# Editing a minibinder against a LytTR family regulator

A methionine, with its long, flexible, sulfur-bearing side chain, sits among leucines on a helix of our target, a LytTR family transcriptional regulator from Cytophagales. That helix and the nearby strand and loops form the site for a 70-residue minibinder. Nothing here is measured in an experiment: the structures and the effects on binding are all computational predictions.

Target sequence: MRIPEIPIGGRKKVVPSDVILFEAEINYTRLHLSNGQYVMVATTLKKLEKSFSPFRFIYRTHKGFMVNLNFVQSLESNEVTLKNNRKVLVSRRRRELLLKNMGEMNYKV

Starting binder sequence: DLLFFGLTEDANVNMLFIYAASEMKKDPKKAIKVAQNLYDRFKKKYPKNATPKLKKRFDALMAKLRKAAQ

In silico complex, binder last:
């Protein structure tokens, strides 16, 4: 079974599971890949969020960041630490929603 | 549904421990109950993934939670 590739702009495609982190920059979005490389695209993080919406492990933590939950190491009050030790922002609302959904839908006794 | 954000089984386990650790900061005694319930539910739903490695990790979490609850 082939893992689907998703267009990200500039005629570039990625396999969603290979992406660790999406980082918004002024005119670009930087996609950090699991192989240690990155790709820059002019596509906004908002548009990329829509393109990756079928992939539930891709989660928008902040207006400036979207992460692959498979690479999350820990979650603090205002930041997410990834398995490569990179720390990125999580908004209070997005953190609370993630935790609420984890507790109420799947782990409630 | 949330447990299965399209996550791998290992990542699902990791998110369970992240959630329990989040509860530790708010109410350590509640976090003990939550962690135990989540682990028991995970074992029942995914028995093939309830490995000795997972048990060792769960026991370590519970030790940390009990210390925080003192």

The methionine is the target's Met102. At the start, the binder's helix 1 lies across the site, with its N-terminal loop and helix 2 adding contacts. Each design makes one edit to the template, the best binder so far, and is compared with it.

## Helix 3 and the surface of helix 1

Begin with lysine in place of Ala63. With this edit, the binder plausibly binds the target about the same, by prediction. Position 63 is on helix 3, and neither side chain keeps contact with the target, so the added charge has no evident partner there. The template keeps alanine.

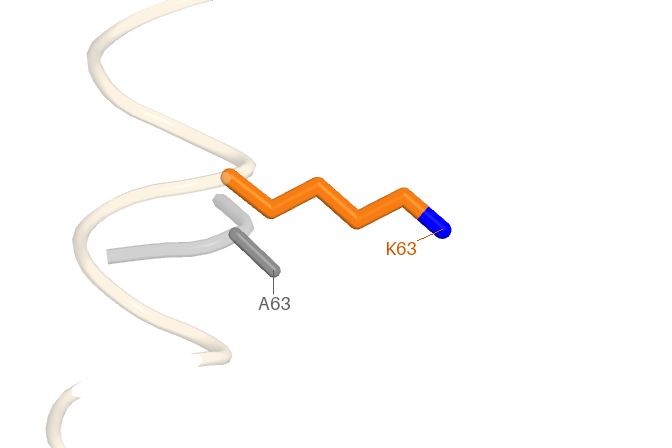
Lysine in place of Ala63, with no target residue near enough to draw; close-ups show the old side chain in gray, the new one in orange and target residues in blue. Dashes in these pictures mark polar contacts in a single prediction; the text counts only contacts that most of the models share.

Versus the template, the design with phenylalanine in place of Leu16 is predicted to be an equally good binder. Both side chains rest against the target's Tyr107, and the binder's Tyr19 now touches that ring too. Either hydrophobic group seems adequate at this spot on helix 1, and leucine stays.

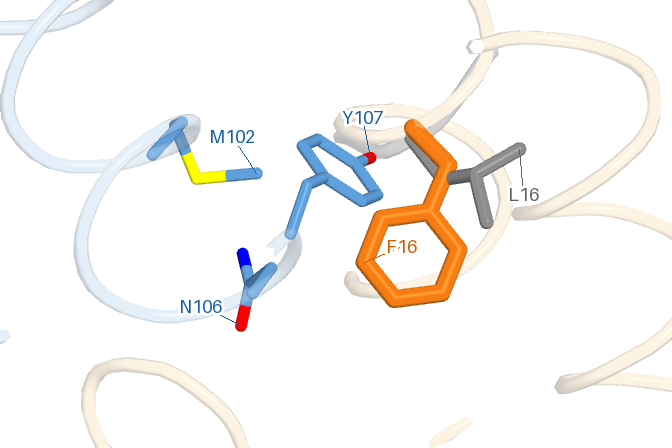
Phenylalanine in place of Leu16, with the target's Met102, Asn106 and Tyr107.

Given valine in place of Met15, predicted binding drops. The methionine reaches from helix 1 to the target's Met102, whereas the valine design cannot be placed on the target with confidence. A short, branched side chain may lack the reach and flexibility to make that fit. Methionine is retained.

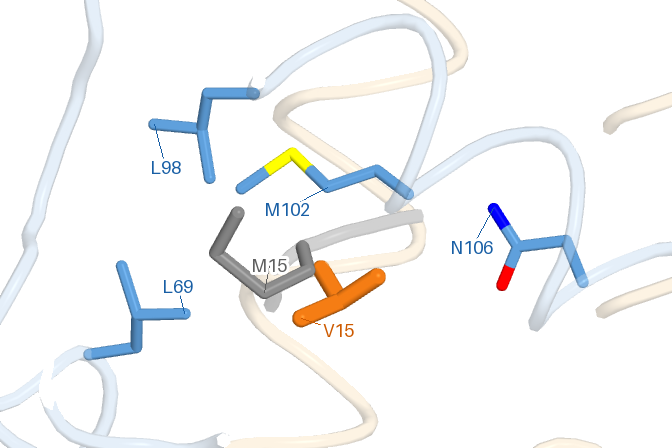
Valine in place of Met15, with the target's Leu69, Leu98, Met102 and Asn106.

Put simply, glutamine in place of Asn12 is expected to make the binder stick more tightly. The asparagine only grazes the target's Tyr107, and the glutamine has no lasting contact, although the binder's Leu2 now meets the target's Arg56. Glutamine generally suits a helix better than asparagine, so it may steady helix 1. This design becomes the template.

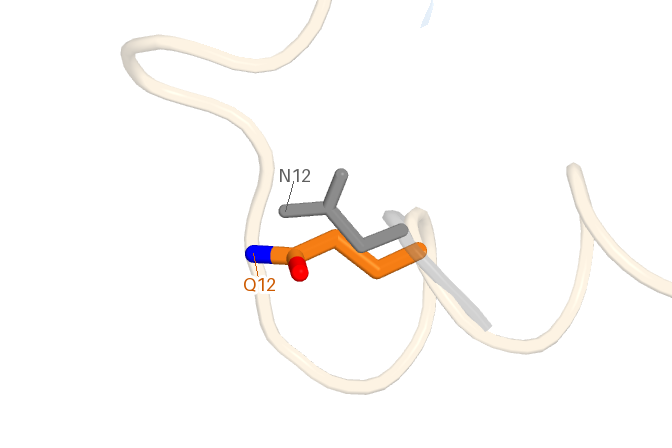
Glutamine in place of Asn12, with no target residue close enough to show.

Serine in place of Ala21 is likely an improvement in predicted binding. Neither residue at this helix 1 position holds on to the target, so the contacts do not explain the gain. Ser21 joins Gln12 in the template.

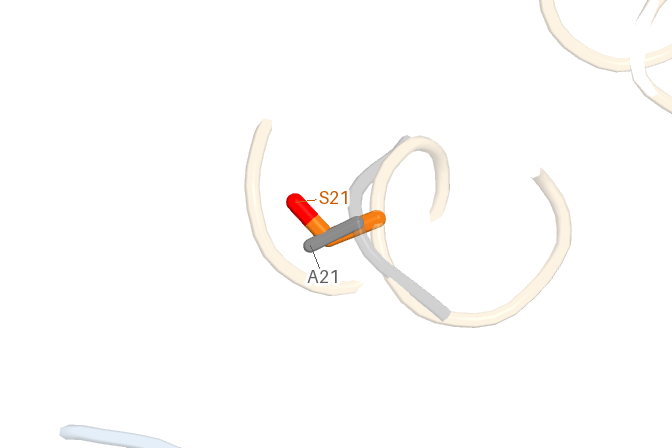
Serine in place of Ala21, with no target residue in drawing range.

## Around the target's Leu69 and Leu75, and helix 2

The design with lysine in place of Leu7 shows greatly reduced binding in the model. In the template, this loop leucine lies against the target's Leu69; with lysine, no reliable bound arrangement emerges. The likely cost is putting a charge that favors water against a nonpolar surface. Leucine stays.

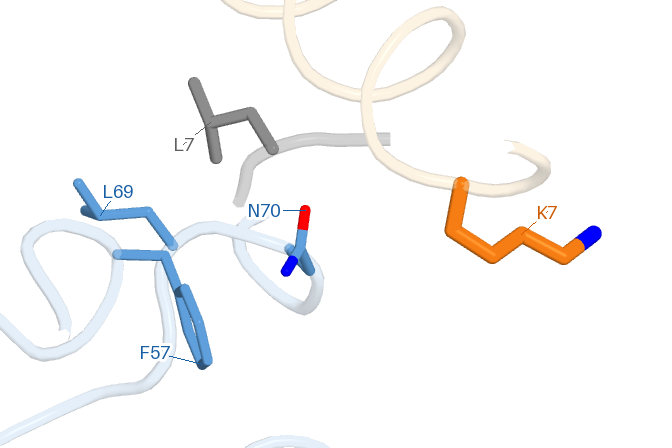
Lysine in place of Leu7, overlaid on the earlier design's pose, with the target's Phe57, Leu69 and Asn70.

With phenylalanine in place of Ile18, the predicted binding is worse. Isoleucine fits against Ser74 and Leu75 on the target's strand. The ring keeps Leu75 but trades Ser74 for Arg95 and Leu99 on the target's helix, while the binder's Leu7 and Thr8 gain packing on the target's Phe57 and Asn70, respectively. The added contacts bring no benefit, perhaps because the compact isoleucine seats helix 1 better. The edit is dropped.

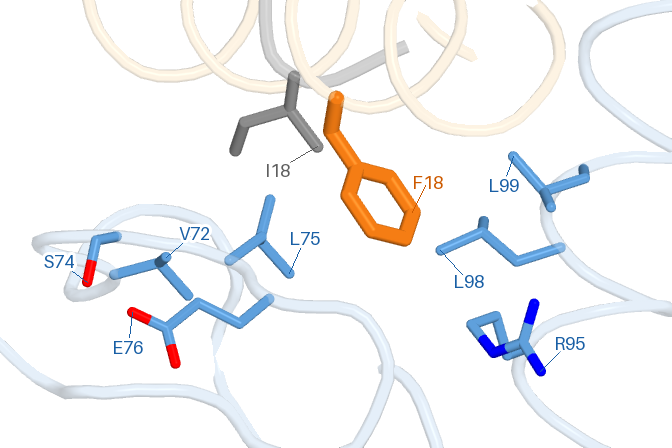
Phenylalanine in place of Ile18, with target residues including Ser74, Leu75, Arg95 and Leu99.

Against the template, the design with proline in place of Lys30 is probably a far weaker binder, as modelled. Neither residue has a steady contact with the target. Proline lacks the backbone NH that helical hydrogen bonding needs, so it may distort helix 2 and harm the interface indirectly. Lysine remains.

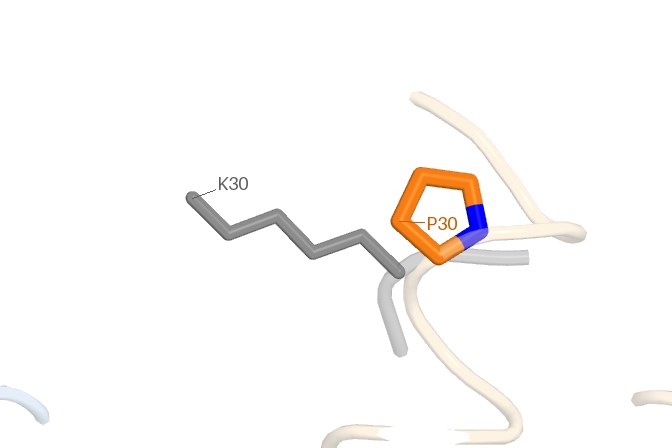
Proline in place of Lys30, with the old binder overlaid on the new pose and no target residue near enough to draw.

Given tyrosine in place of Met15, computed binding falls sharply. The tyrosine still touches the target's Met102, adds packing on Leu69 and Val72, and hydrogen-bonds to the backbone of Leu69. However, the binder's Ile18 loses the target's Ser74, and its Tyr19 loses the target's Leu99. The rigid ring may lever helix 1 out of position. Together with the valine result, this suggests a space suited to a long, slim side chain, and methionine stays.

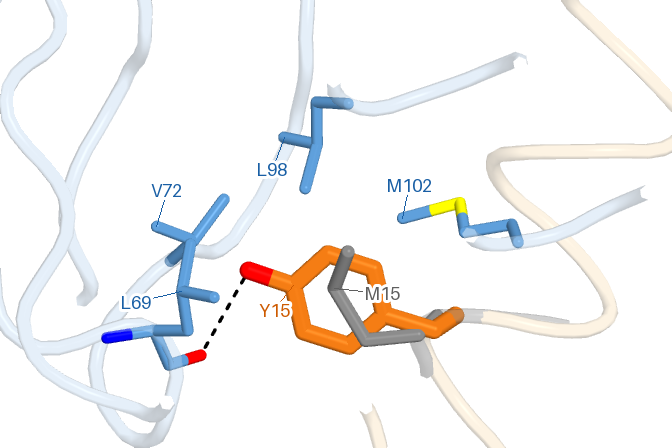
Tyrosine in place of Met15, with the target's Leu69, Val72, Leu98 and Met102.

## The N-terminal loop and the contacts of helices 1 and 2

Methionine in place of Phe4 is predicted to leave the binder sticking just as before. The loop phenylalanine touches the target's Met102 and Met105, while methionine touches only Met105. Losing the Met102 contact carries no clear cost, which suggests that this position contributes little. The template is unchanged.

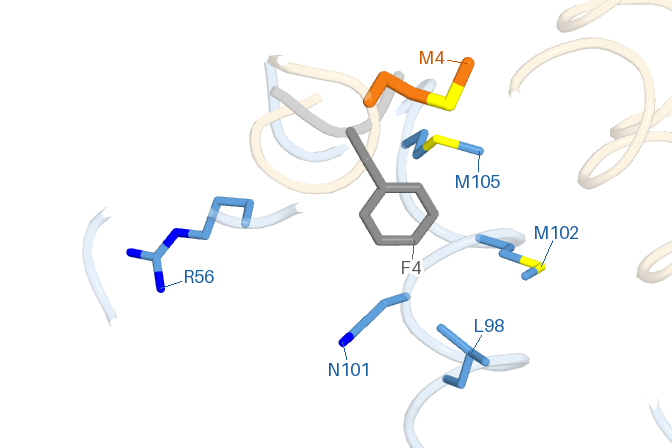
Methionine in place of Phe4, with target residues including Arg56, Met102 and Met105.

Isoleucine in place of Leu3 is likely a wash for predicted binding. Leucine has no persistent target contact, and isoleucine settles against the target's Met105. So near the end of the chain, the loop may be too mobile for that contact to matter. Leucine is kept.

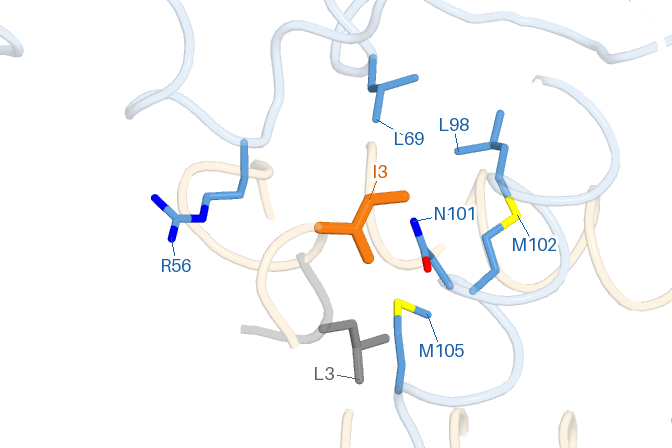
Isoleucine in place of Leu3, with the old binder overlaid on the new pose and target residues including Leu98, Met102 and Met105.

The design with arginine in place of Ile18 shows much weaker predicted binding. Where isoleucine nestles against the target's Ser74 and Leu75, arginine leaves the model without a dependable docking position. Both replacements tried here are larger than isoleucine, and arginine's charge probably adds a further penalty beside the nonpolar Leu75. Isoleucine remains.

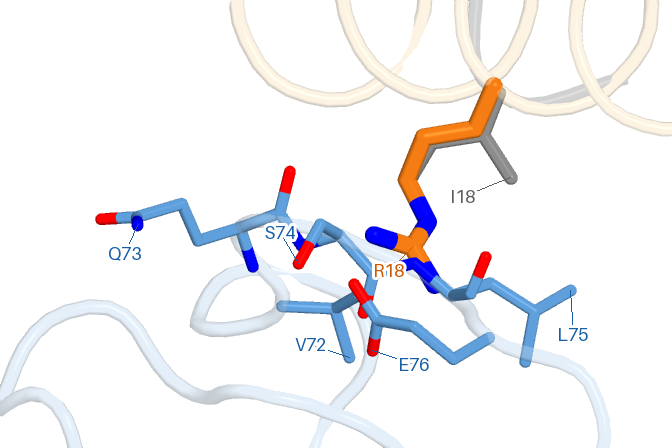
Arginine in place of Ile18, overlaid on the earlier design's pose, with the target's Val72, Gln73, Ser74, Leu75 and Glu76.

With proline in place of Val34, the binder plausibly binds far worse, according to the prediction. Valine leans from helix 2 onto the target's Asn106, whereas proline only brushes the target's Tyr107. A proline within the helix could kink it as well as remove that packing, and this design cannot separate the two effects. Valine stays.

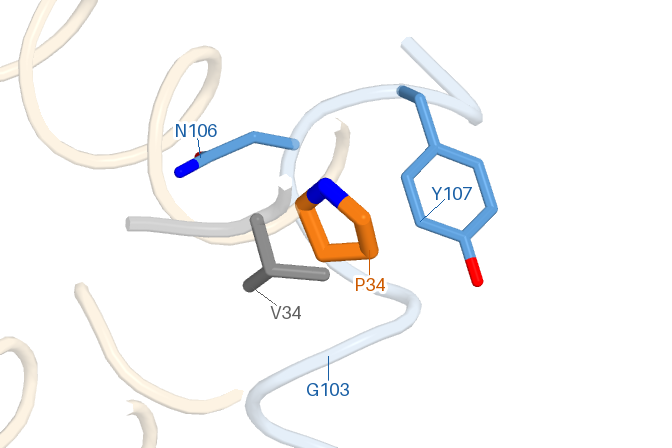
Proline in place of Val34, with the target's Gly103, Asn106 and Tyr107.

## Along helix 1 and its flanking loop

Versus the template, the design with aspartate in place of Thr8 is expected to bind equally well. Both residues hydrogen-bond to the target's Asn70 through their own backbone, which probably explains why the side chain can change. The binder's Leu7 also gains contact with Asn70, without clear benefit. Threonine is retained.

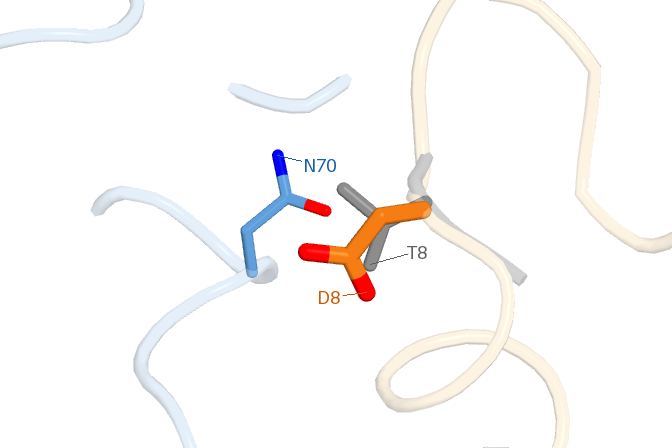
Aspartate in place of Thr8, with the target's Asn70.

Given proline in place of Glu9, predicted binding rises. Neither residue makes a steady target contact, but position 9 begins helix 1. There, proline needs no backbone NH for helical bonding, and its rigid ring may help fix the junction with the target-binding loop. This design becomes the template, carrying Pro9, Gln12 and Ser21.

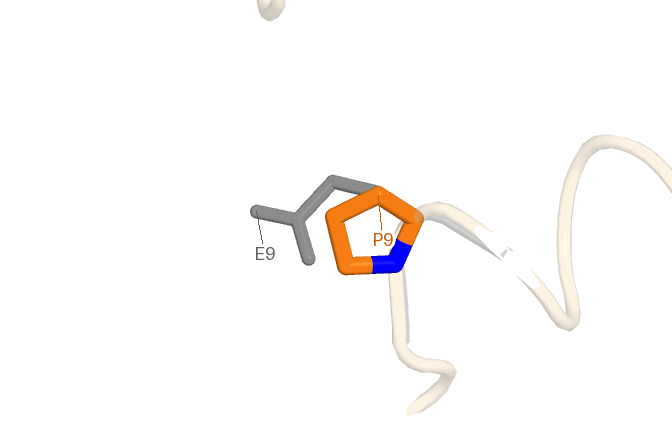
Proline in place of Glu9, with no target residue close enough to draw.

Tyrosine in place of Asn14 is predicted to make the binder stick far less tightly. The asparagine hydrogen-bonds from helix 1 to the backbone of the target's Val72 and Gln73. With tyrosine, the binding mode becomes uncertain. A small amide can pair closely with exposed backbone, and a bulky ring probably cannot do so in the same space. Asparagine stays.

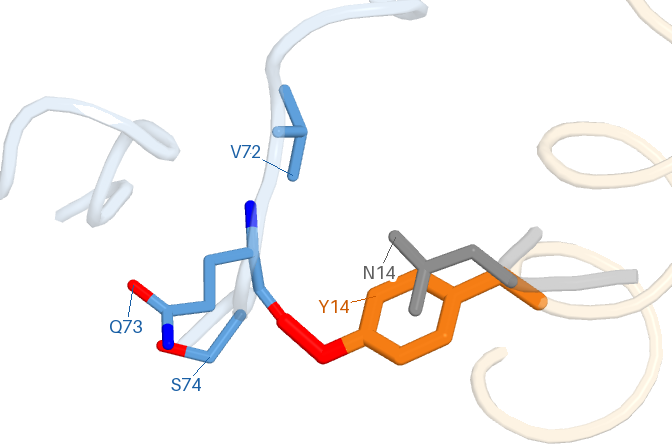
Tyrosine in place of Asn14, with the target's Val72, Gln73 and Ser74.

Methionine in place of Phe4, now on the template containing Pro9, is likely a wash in the prediction. Here the phenylalanine has no consistent target contact, while methionine reaches the target's Met105. As before, a change in this part of the loop makes little difference, and phenylalanine is kept.

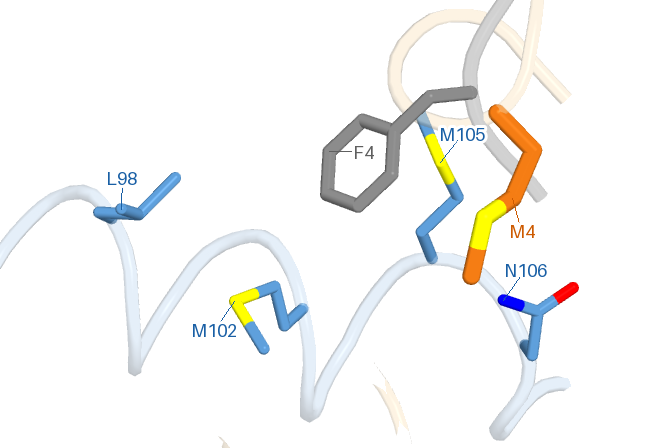
Methionine in place of Phe4, with the target's Leu98, Met102, Met105 and Asn106.

The design with tyrosine in place of Ser22 shows reduced computed binding. Both side chains touch the target's Leu99, and the edit even removes a close approach between like charges, the binder's Glu23 and the target's Glu96. The contacts give no clear cause, though the large ring may crowd a spot where serine lets the helices sit close. Serine remains.

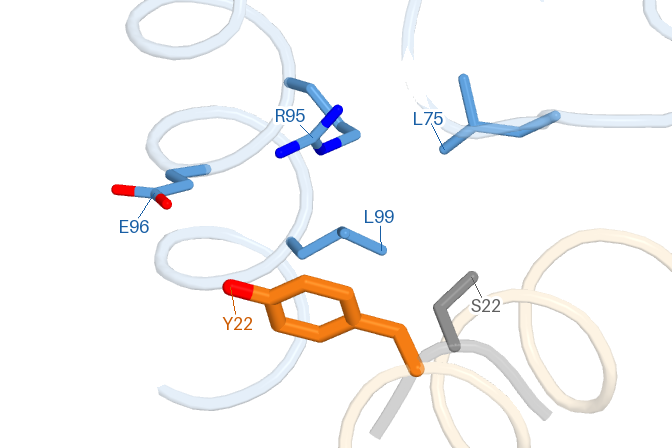
Tyrosine in place of Ser22, with the target's Leu75, Arg95, Glu96 and Leu99.

With aspartate in place of Glu23, the binder is predicted to bind far worse. Glutamate sits near the target's Glu96, a seemingly repulsive pairing, and the shorter aspartate has no steady target contact. The contacts therefore do not account for the loss. One possibility is that aspartate, a poorer helix former, weakens this end of helix 1. The template keeps glutamate.

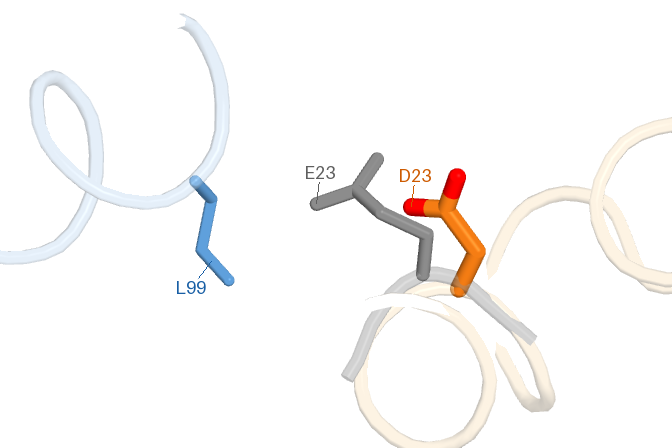
Aspartate in place of Glu23, with the target's Leu99.

## The whole interface

The best design carries proline in place of Glu9, glutamine in place of Asn12 and serine in place of Ala21. It is predicted to bind far better than the starting binder, and its interface is modelled with confidence.

Final binder sequence: DLLFFGLTPDAQVNMLFIYASSEMKKDPKKAIKVAQNLYDRFKKKYPKNATPKLKKRFDALMAKLRKAAQ

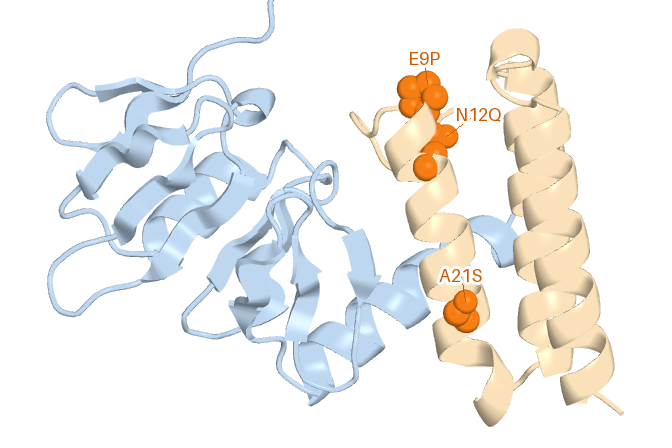
The final complex, with the target in pale blue, the binder in pale orange and the side chains that differ from the start as orange spheres.

The predictions favor keeping a closely fitted core on the binder's helix 1. Position 14 suits a small amide that can bond to the backbone of the target's Val72 and Gln73. Position 15 suits a long, flexible hydrophobe against the target's Met102, and position 18 a compact one against its Ser74 and Leu75. At position 22, a small side chain is preferred beside the target's Leu99. The binder's Tyr19, never edited, covers the target's Leu99, Met102 and Gly103, and its Lys26, also untested, forms a salt bridge with the target's Glu96.

In the loop, the predictions favor nonpolar Leu7, which in the final model meets the target's Phe57, Leu69 and Asn70. The backbone of the binder's Gly6 and Thr8 also bonds to that asparagine. On helix 2, Val34, Asn37, Leu38 and Arg41 line the target's stretch from Gly103 to Val109. Binder positions 3, 4, 8, 16 and 63 tolerate the replacements tried.

The predictions disfavor positive charge at binder positions 7 and 18, aromatic rings at 14, 15, 18 and 22, shorter side chains such as valine at 15 or aspartate at 23, and proline within helix 2. None of the retained edits makes a steady target contact itself. What the predictions favor, then, is preserving the side chains that already fit and tuning the positions around them, with proline at the start of helix 1, glutamine at 12 and serine at 21.